Biochemist: The target is lipoxygenase homology domain-containing protein 1-like, from Physella acuta.

Target sequence: MSITSFFGLLCALLLFQSGFAELMDYKIRVRTGTVKSAGTDASIFIIMHGNRGSTDRIPLRDPDGRRFERGSLDYFTGTTEFIGQLKSITIGHNNGGWQAGWFLEDVRIGLYQHNTFHQFAYYEYQINWNNWIAGDELDGTIVKTIPARYYVE

Starting minibinder: SLDEKLLKMSKKLIEGAQKEKKYLEKIYEQFMKSGNYSERTARLVKKSIKQISIIERMYNDFMNNGHTISDEELDKYLEEFFNA

Predicted starting complex, target first:
Amino acid sequence: MSITSFFGLLCALLLFQSGFAELMDYKIRVRTGTVKSAGTDASIFIIMHGNRGSTDRIPLRDPDGRRFERGSLDYFTGTTEFIGQLKSITIGHNNGGWQAGWFLEDVRIGLYQHNTFHQFAYYEYQINWNNWIAGDELDGTIVKTIPARYYVE
Amino acid sequence: SLDEKLLKMSKKLIEGAQKEKKYLEKIYEQFMKSGNYSERTARLVKKSIKQISIIERMYNDFMNNGHTISDEELDKYLEEFFNA
């Protein structure tokens, strides 16, 4: 194999590999309402829906038991697959049955695109709800899909 | 010469891939510590780390064997890469 052919092969394999590894960082802020019983001890997850794809379920873990309380403002950071620009989110919890659910005021999401070749881009989005996350269950999980808008100060 | 330019460019590509591998390894470590990750993302990150490692081994063999690689060795690397 010639040096020219080997160089071409490296380019092809690295391009193929990079198509599967494009990632983004996220910063998520969740505001729980102040109404009576607004908080939850349920397991919370989010799915982010972008114009280039959707994430899988991402847990918003509460290891110390202090998150998602009445009036709380909770922050989460992490890394996931690149989805392009945010269009909506699905947020859900496993609060089965006899409780009113969780009162979500809003979610703010910052997305920071990573790639190996370019300057990072950052976008911030607002998801307003100001209502209960309650209603029909899907396999024991209450879910709601809510549109996102660019956050403008 | 063209060959010298292509070898220099190949080295730069590998150095970039090595930086990407380090970044992906850090991300995977954070997934395992935190538990805050999508399972699909974790699988893709692990696959990408393996693929870069295979490319690194192939590059080193090419460079250590006088800028050549046999068809048999190449087929083996490609099989590993696409089965990662």
């Amino acid at each position: 194999m010639s040096i020219t052919s080997f160089f071409g092969l490296l380019c092809a394999l690295l391009l193929f590999q990079s198509g599967f590894a494009e990632l983004m960082d996220y910063k998520i802020r969740v505001r729980t309402g102040t109404v009576k019983s607004a908080g939850t001890d349920a397991s919370i997850f989010i799915i982010m829906h972008g114009n280039r794809g959707s994430t899988d379920r991402i847990p918003l873990r509460d290891p110390d038991g202090r998150r998602f309380e009445r009036g709380s403002l909770d922050y989460f950071t992490g890394t996931t697959e690149f989805i392009g620009q945010l269009k909506s989110i699905t947020i859900g919890h496993n609060n089965g049955g006899w409780q009113a659910g969780w009162f979500l005021e809003d979610v703010r999401i910052g997305l920071y695109q990573h790639n190996t070749f370019h300057q990072f881009a950052y976008y911030e989005y607002q998801i307003n709800w100001n209502n209960w996350i309650a209603g029909d269950e899907l396999d024991g999980t209450i879910v709601k899909t809510i549109p996102a808008r660019y956050y403008v100060e | 010469s063209l060959d010298e330019k292509l070898l220099k460019m190949s080295k730069k590509l590998i150095e970039g891939a090595q930086k990407e591998k380090k970044y992906l390894e850090k991300i995977y470590e954070q997934f395992m510590k935190s538990g805050n990750y999508s399972e699909r993302t974790a699988r893709l990150v692990k696959k990408s780390i393996k693929q870069i490692s295979i490319i690194e081994r192939m590059y080193n063999d090419f460079m250590n064997n006088g800028h050549t690689i046999s068809d048999e060795e190449l087929d083996k690397y490609l099989e590993e890469f696409f089965n990662a």

Structural biologist: Every structure and binding effect here is computed rather than measured.

Biochemist: Would Ile52Met hurt how this binder sticks to the target?

Structural biologist: No, the prediction shows no real effect. Ile52, in the binder's second helix, rests against the target's Gln17, and methionine does the same. Either hydrophobic side chain seems to serve, and the parent sequence stays as it is.

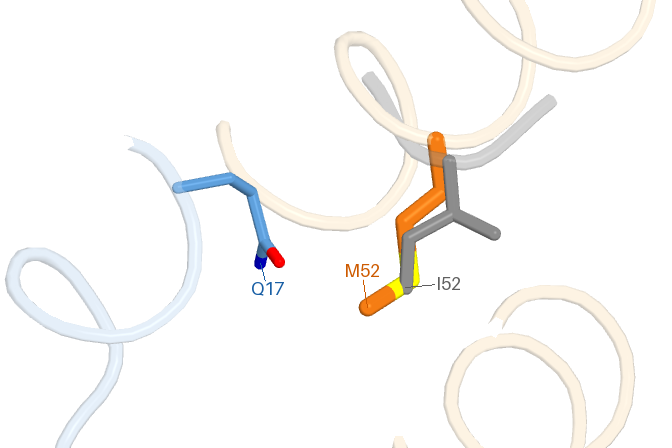
Ile52Met beside the target's Gln17, with the old side chain gray, the new one orange and target residues blue. These views use one predicted model apiece and draw its polar contacts as dashes; the text counts only contacts that most of the models share.

Biochemist: I'm tempted to drop Glu20Ser/Val45Glu from the panel. Would that mean missing a better binder?

Structural biologist: No, drop it; predicted binding declines. Glu20, in the first helix, only grazes the target's Ala21, and serine finds no lasting partner. In the second helix, Glu45 presses against the target's Leu23, which valine just brushed. A charge beside leucine may be costly, and the binder's Thr41 loses its hydrogen bond to the target's Thr80, but either substitution could be responsible.

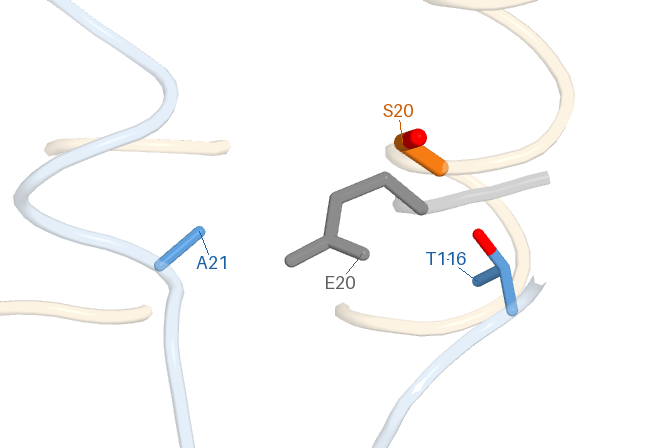
Glu20Ser, with the target's Ala21 and Thr116.

Biochemist: Which direction does binding move with Leu13Tyr/Phe82Val?

Structural biologist: Downward, in the prediction. The binder's Leu13, in the first helix, lies against the target's Phe7 and Leu14. Tyrosine instead meets the target's Leu13 and Gln17, hydrogen-bonding to that leucine's backbone, and the binder shifts position. In the third helix, valine gives up Phe82's hold on the target's Leu13 and Phe16. The new bond probably cannot repay the lost hydrophobic packing.

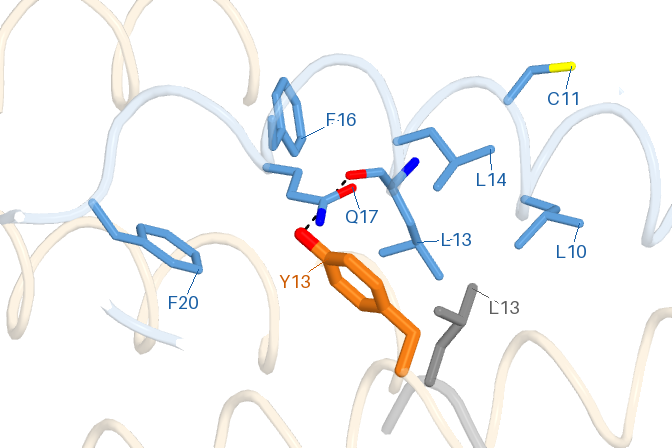
Leu13Tyr, with target residues including Leu13, Leu14 and Gln17.

Biochemist: Is Ala17Thr/Tyr37Ala bad news for binding?

Structural biologist: Yes, it's predicted to be bad news. Threonine, in the first helix, leans on the target's Leu14 more than alanine did. In the loop after that helix, alanine loses Tyr37's faint contact with the target's Arg57 and Pro59, and the binder's Asn36 lets go of the target's Arg61. The tyrosine may support the loop, though the pairing leaves that uncertain.

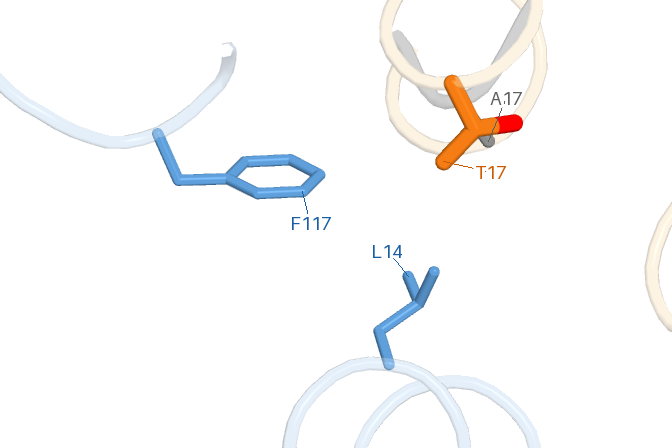
Ala17Thr, with the target's Leu14 and Phe117.

Biochemist: Would Ile27Glu/Thr41Arg weaken the binder's grip?

Structural biologist: Yes, it's predicted to hurt. Ile27, in the first helix, sits against the target's Thr79. Thr41, in the second, hydrogen-bonds to the target's Thr80 and the backbone of Glu81. Neither replacement keeps a steady contact, the binder moves, and its loop releases the target's Arg61. Long, charged side chains seem poorly suited to this close fit against a strand.

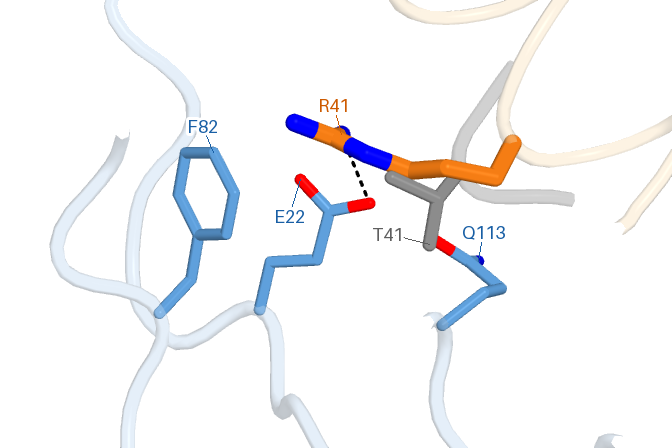
Thr41Arg, with the old binder laid onto the new pose and the target's Glu22, Phe82 and Gln113.

Biochemist: If I leave out Leu13Arg, am I missing a better binder?

Structural biologist: No, it's expected to bind about the same. Where leucine packed against the target's Phe7 and Leu14, arginine only skims those residues, Leu10 and Cys11. Its flexible chain may keep the charge clear of this oily surface, and the binder's Ile14 picks up the target's Leu10, perhaps compensating. The parent sequence keeps leucine.

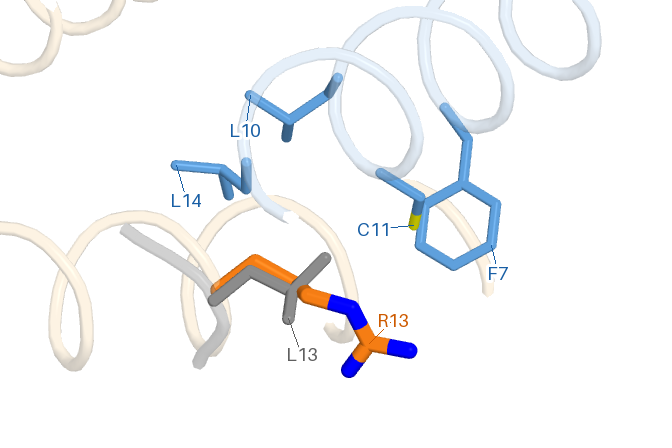
Leu13Arg, with the target's Phe7, Leu10, Cys11 and Leu14.

Biochemist: Which way does binding go with Phe62Tyr?

Structural biologist: Nowhere; the prediction stays flat. This ring, late in the second helix, covers the target's Ile3 and Phe6 in both versions. The added hydroxyl hydrogen-bonds to the backbone of the target's Met1, Ser2 and Ile3, but the binder's His67 and Leu74 lose their contacts. Bonds that simply replace those to water often gain little, which may apply here.

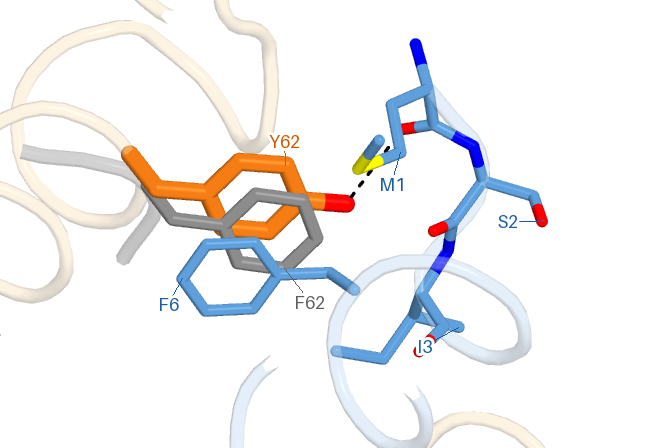
Phe62Tyr, with the target's Met1, Ser2, Ile3 and Phe6.

Biochemist: Does Ile55Glu spell trouble for binding?

Structural biologist: Yes, predicted binding is far worse. Ile55, in the second helix, nestles against the target's Leu13 and Leu14. With glutamate, the binder cannot be placed reliably, so I can't describe new contacts. The likely cause is the cost of burying a negative charge against leucines that offer it no partner.

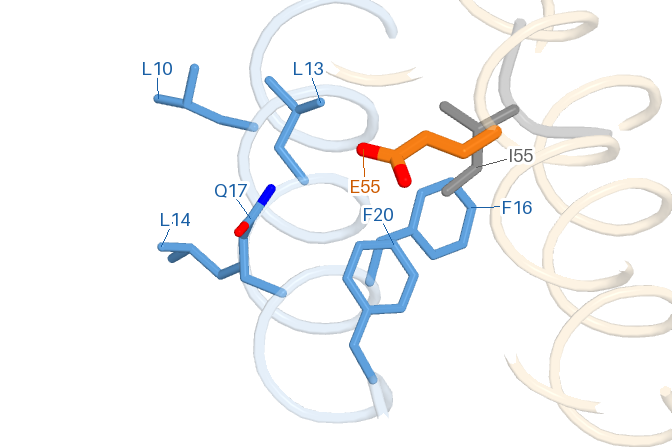
Ile55Glu, with target residues including Leu10, Leu13 and Leu14.

Biochemist: Would Ser34Thr/Ile69Leu hurt how the binder sticks?

Structural biologist: No, it should help, according to the prediction. At the end of the first helix, threonine only brushes the target's Arg61, as serine did. In the loop before the third helix, Ile69 lay against the target's Met1, whereas leucine reaches Phe6. Better cover for that ring is a plausible reason, though neither substitution appears alone. Both enter the parent sequence.

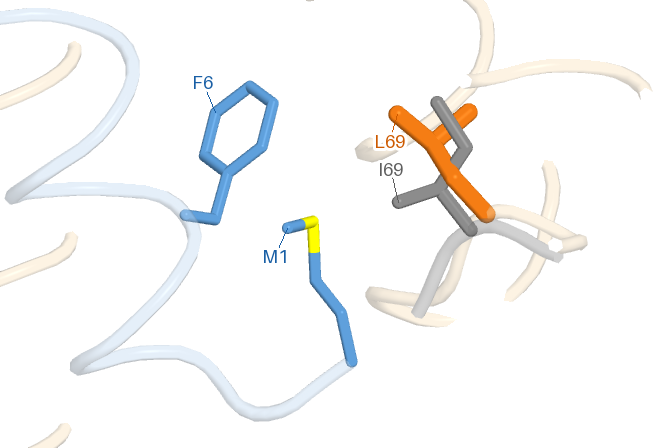
Ile69Leu, with the target's Met1 and Phe6.

Biochemist: Suppose I drop Phe31Met. Do I lose a better binder?

Structural biologist: No, modelled binding is about the same. Phe31, in the first helix, rests on the target's Thr79, which methionine hardly reaches. Meanwhile the binder's Leu13 and Asn36 gain the target's Leu10 and Leu60, respectively. The ring appears dispensable, but the parent sequence retains it.

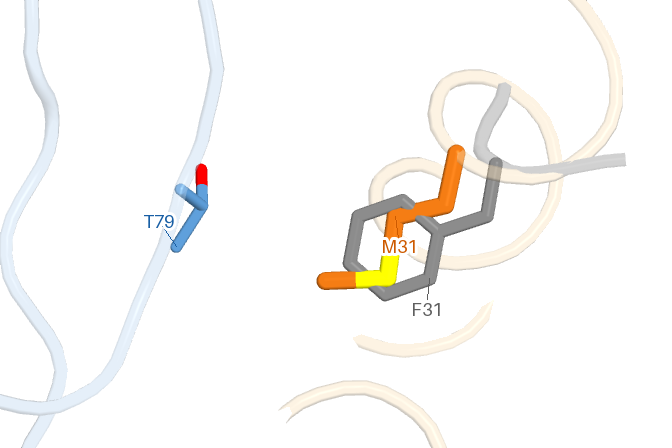
Phe31Met, with the target's Thr79.

Biochemist: Where does Tyr37Trp take binding?

Structural biologist: Downward, by the prediction. This loop tyrosine skims the target's Arg57, Ile58 and Pro59, and tryptophan just as lightly skims Pro59, Gly78 and Thr79. The binder's Tyr23 also loses its hydrogen bond to the target's His114. The larger ring finds no firm seat, but these contacts don't clearly explain the decline.

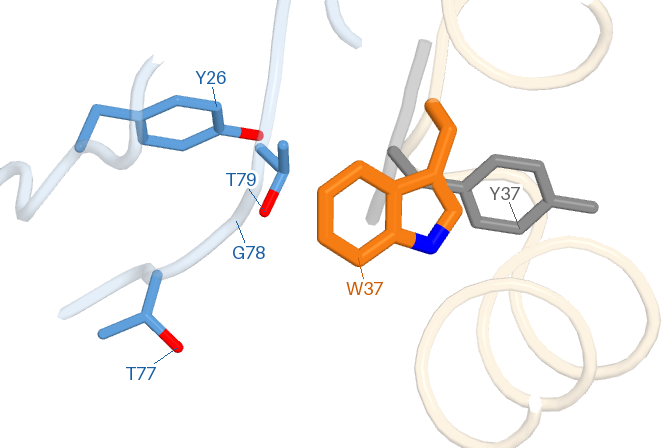
Tyr37Trp, with the target's Tyr26, Thr77, Gly78 and Thr79.

Biochemist: Is Leu7Tyr/Phe31Pro bad news for the binder?

Structural biologist: Yes, very bad news in the prediction. Tyrosine, early in the first helix, keeps leucine's contact with the target's Ile3. Proline loses Phe31's contact with the target's Thr79, and the binder's Gly35 and Asn36 release the target's Arg61. Since methionine is tolerated at 31, I suspect proline distorts the helix and the loop beyond it, though the tyrosine may contribute.

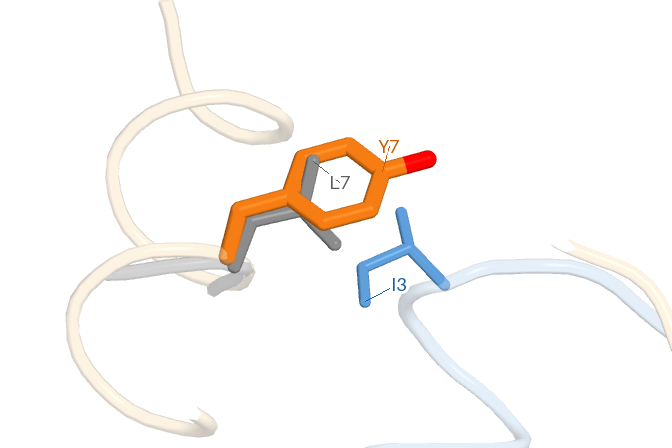
Leu7Tyr, with the old binder laid onto the new pose and the target's Ile3.

Biochemist: Would Glu20Arg hurt the binder's hold?

Structural biologist: No, it's actually predicted to help, and it joins the parent sequence. Glutamate at this first-helix position grazes the target's Thr116, while arginine grazes Gln17 and Ala21. The binder's Asn36 gains the target's Pro59, and its Tyr23 parts from the target's His114. Reversing the charge may suit the surroundings, but no new salt bridge appears, and the contacts leave the gain unexplained.

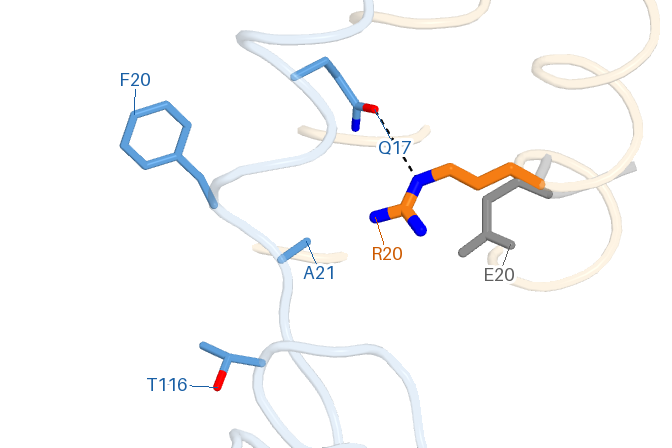
Glu20Arg, with the target's Gln17, Phe20, Ala21 and Thr116.

Biochemist: I'm inclined to cut Asn36Met/Ser38Glu. Would a better binder go with it?

Structural biologist: No, cut it; predicted binding falls sharply. The binder's Asn36 lies along the target's Pro59, Leu60 and Arg61, hydrogen-bonding to the arginine's backbone. Methionine touches the target's Arg61 and Phe76 but cannot make that bond. In the same loop, Ser38 hydrogen-bonds to the target's Glu81, whereas glutamate bonds to Thr80 and the backbone of Asp56. The binder's Thr41 loses its bonds to the target's Thr80 and Glu81 backbone. The pair probably disrupts a network built for short polar residues, while adding negative charge near acidic ones.

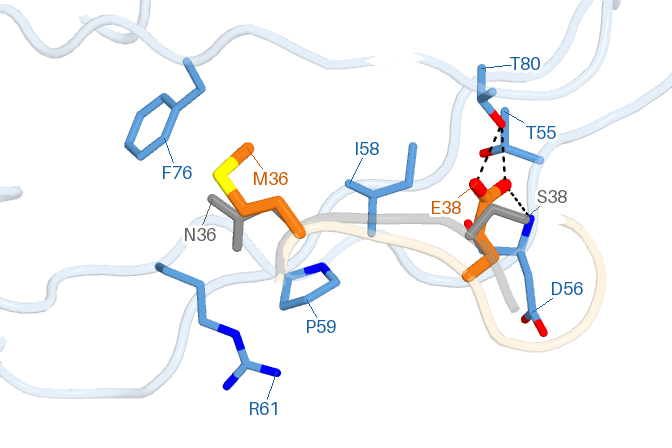
Asn36Met/Ser38Glu, with target residues including Asp56, Pro59, Arg61, Phe76 and Thr80.

Biochemist: Which direction does binding move with Gly35Tyr/Leu78Trp?

Structural biologist: Steeply downward, in the prediction. The binder's Gly35 makes a backbone hydrogen bond to the target's Arg61, which tyrosine replaces with packing. The binder's Ser38 and Thr41 also lose hydrogen bonds to the target's Glu81. In the third helix, Leu78 meets the target's Leu13, but tryptophan meets Leu9 instead. The loop may need glycine's backbone freedom, or tryptophan may be too bulky; this round can't separate them.

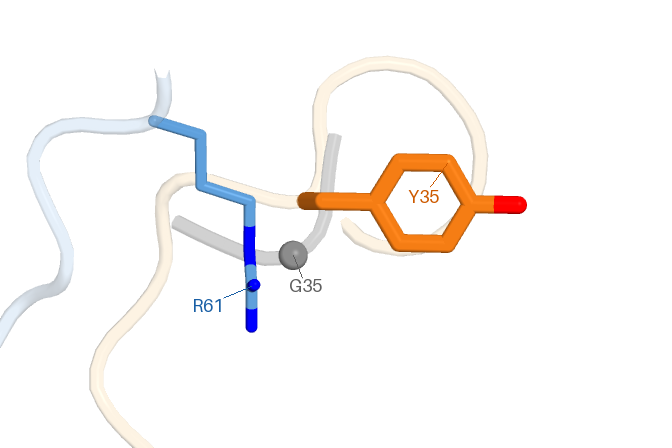
Gly35Tyr, with the target's Arg61.

Biochemist: Is Thr34Trp/Tyr59Ile bad for binding?

Structural biologist: Yes, it's computed to be worse. Tryptophan trades threonine's light touch on the target's Arg61 for packing against Pro63, and the binder's Asn36 loses the target's Pro59. In the second helix, isoleucine still meets the target's Phe6, as Tyr59 did, but without a ring. Either a disturbed loop or poorer aromatic packing could account for it.

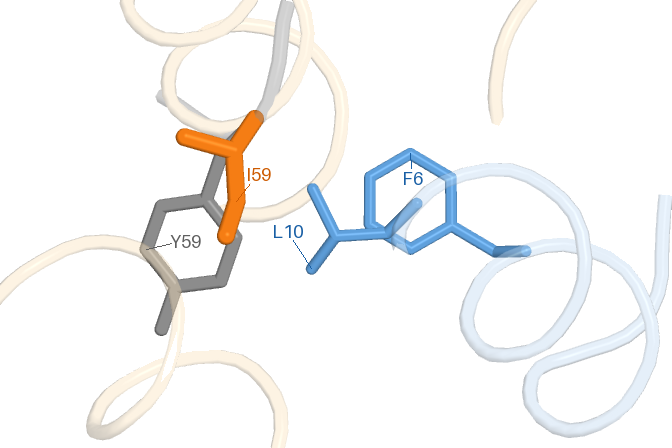
Tyr59Ile, with the target's Phe6 and Leu10.

Biochemist: Would Tyr59Val/Phe82Asn hurt how the binder sticks?

Structural biologist: Yes, it's predicted to hurt badly. Valine meets the target's Leu10 in place of Phe6, and asparagine loses Phe82's contacts with the target's Leu13 and Phe16. The binder's Asp3 and Leu7 also come away from the target's Ile3. Removing both rings probably leaves too little hydrophobic surface around the target's helix.

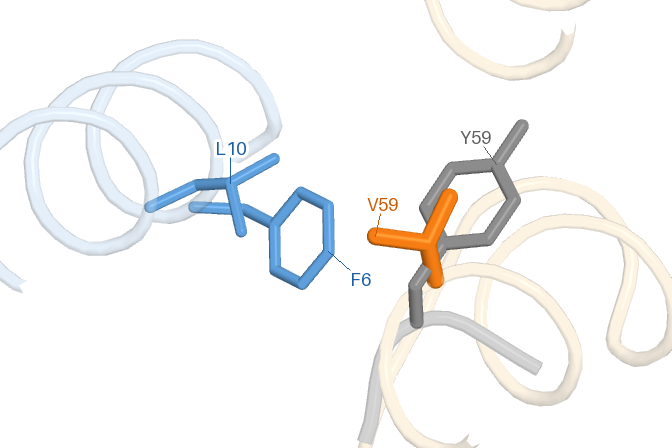
Tyr59Val, with the target's Phe6 and Leu10.

Biochemist: Which design comes out best, then?

Structural biologist: The one carrying Glu20Arg/Ser34Thr/Ile69Leu. It is predicted to bind far better than the starting design, with a confidently modelled interface.

Final sequence: SLDEKLLKMSKKLIEGAQKRKKYLEKIYEQFMKTGNYSERTARLVKKSIKQISIIERMYNDFMNNGHTLSDEELDKYLEEFFNA

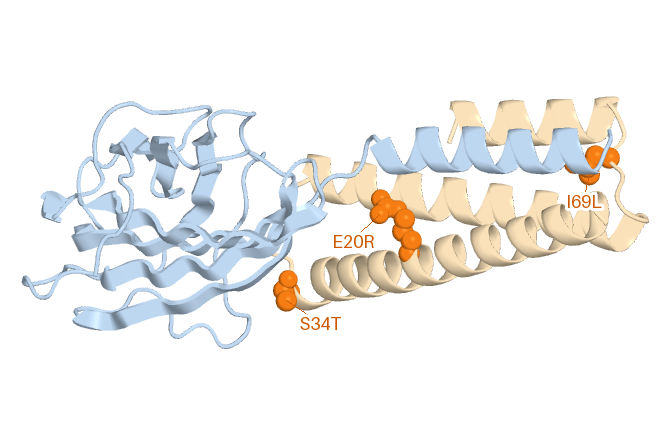
The final complex, with the target pale blue, the binder pale orange and side chains that differ from the start as orange spheres.

Biochemist: What does this target want from a binder?

Structural biologist: The predictions favor hydrophobic cover for the target's N-terminal helix, from Ile3 to Phe16. The binder supplies it with Leu6, Leu7, Ile55, Met58, Leu69 and Leu78, plus rings at 59, 62, 81 and 82. The clearest single case is for keeping position 55 hydrophobic. Methionine at 31 or 52, arginine at 13 and tyrosine at 62 are tolerated without gain.

They also favor a polar network against the target's strands and loops. The binder's Gly35 and Asn36 hold the target's Arg61, while its Ser38, Arg40 and Thr41 engage the target's Glu81, with Arg40 forming a salt bridge. At the binder's periphery, they prefer arginine to glutamate at 20 and tyrosine to tryptophan at 37.

They argue against a buried charge at 55 and, on evidence from paired substitutions only, against proline in the first helix, longer side chains at 35, 36, 38 and 41, and losing the rings at 59 and 82.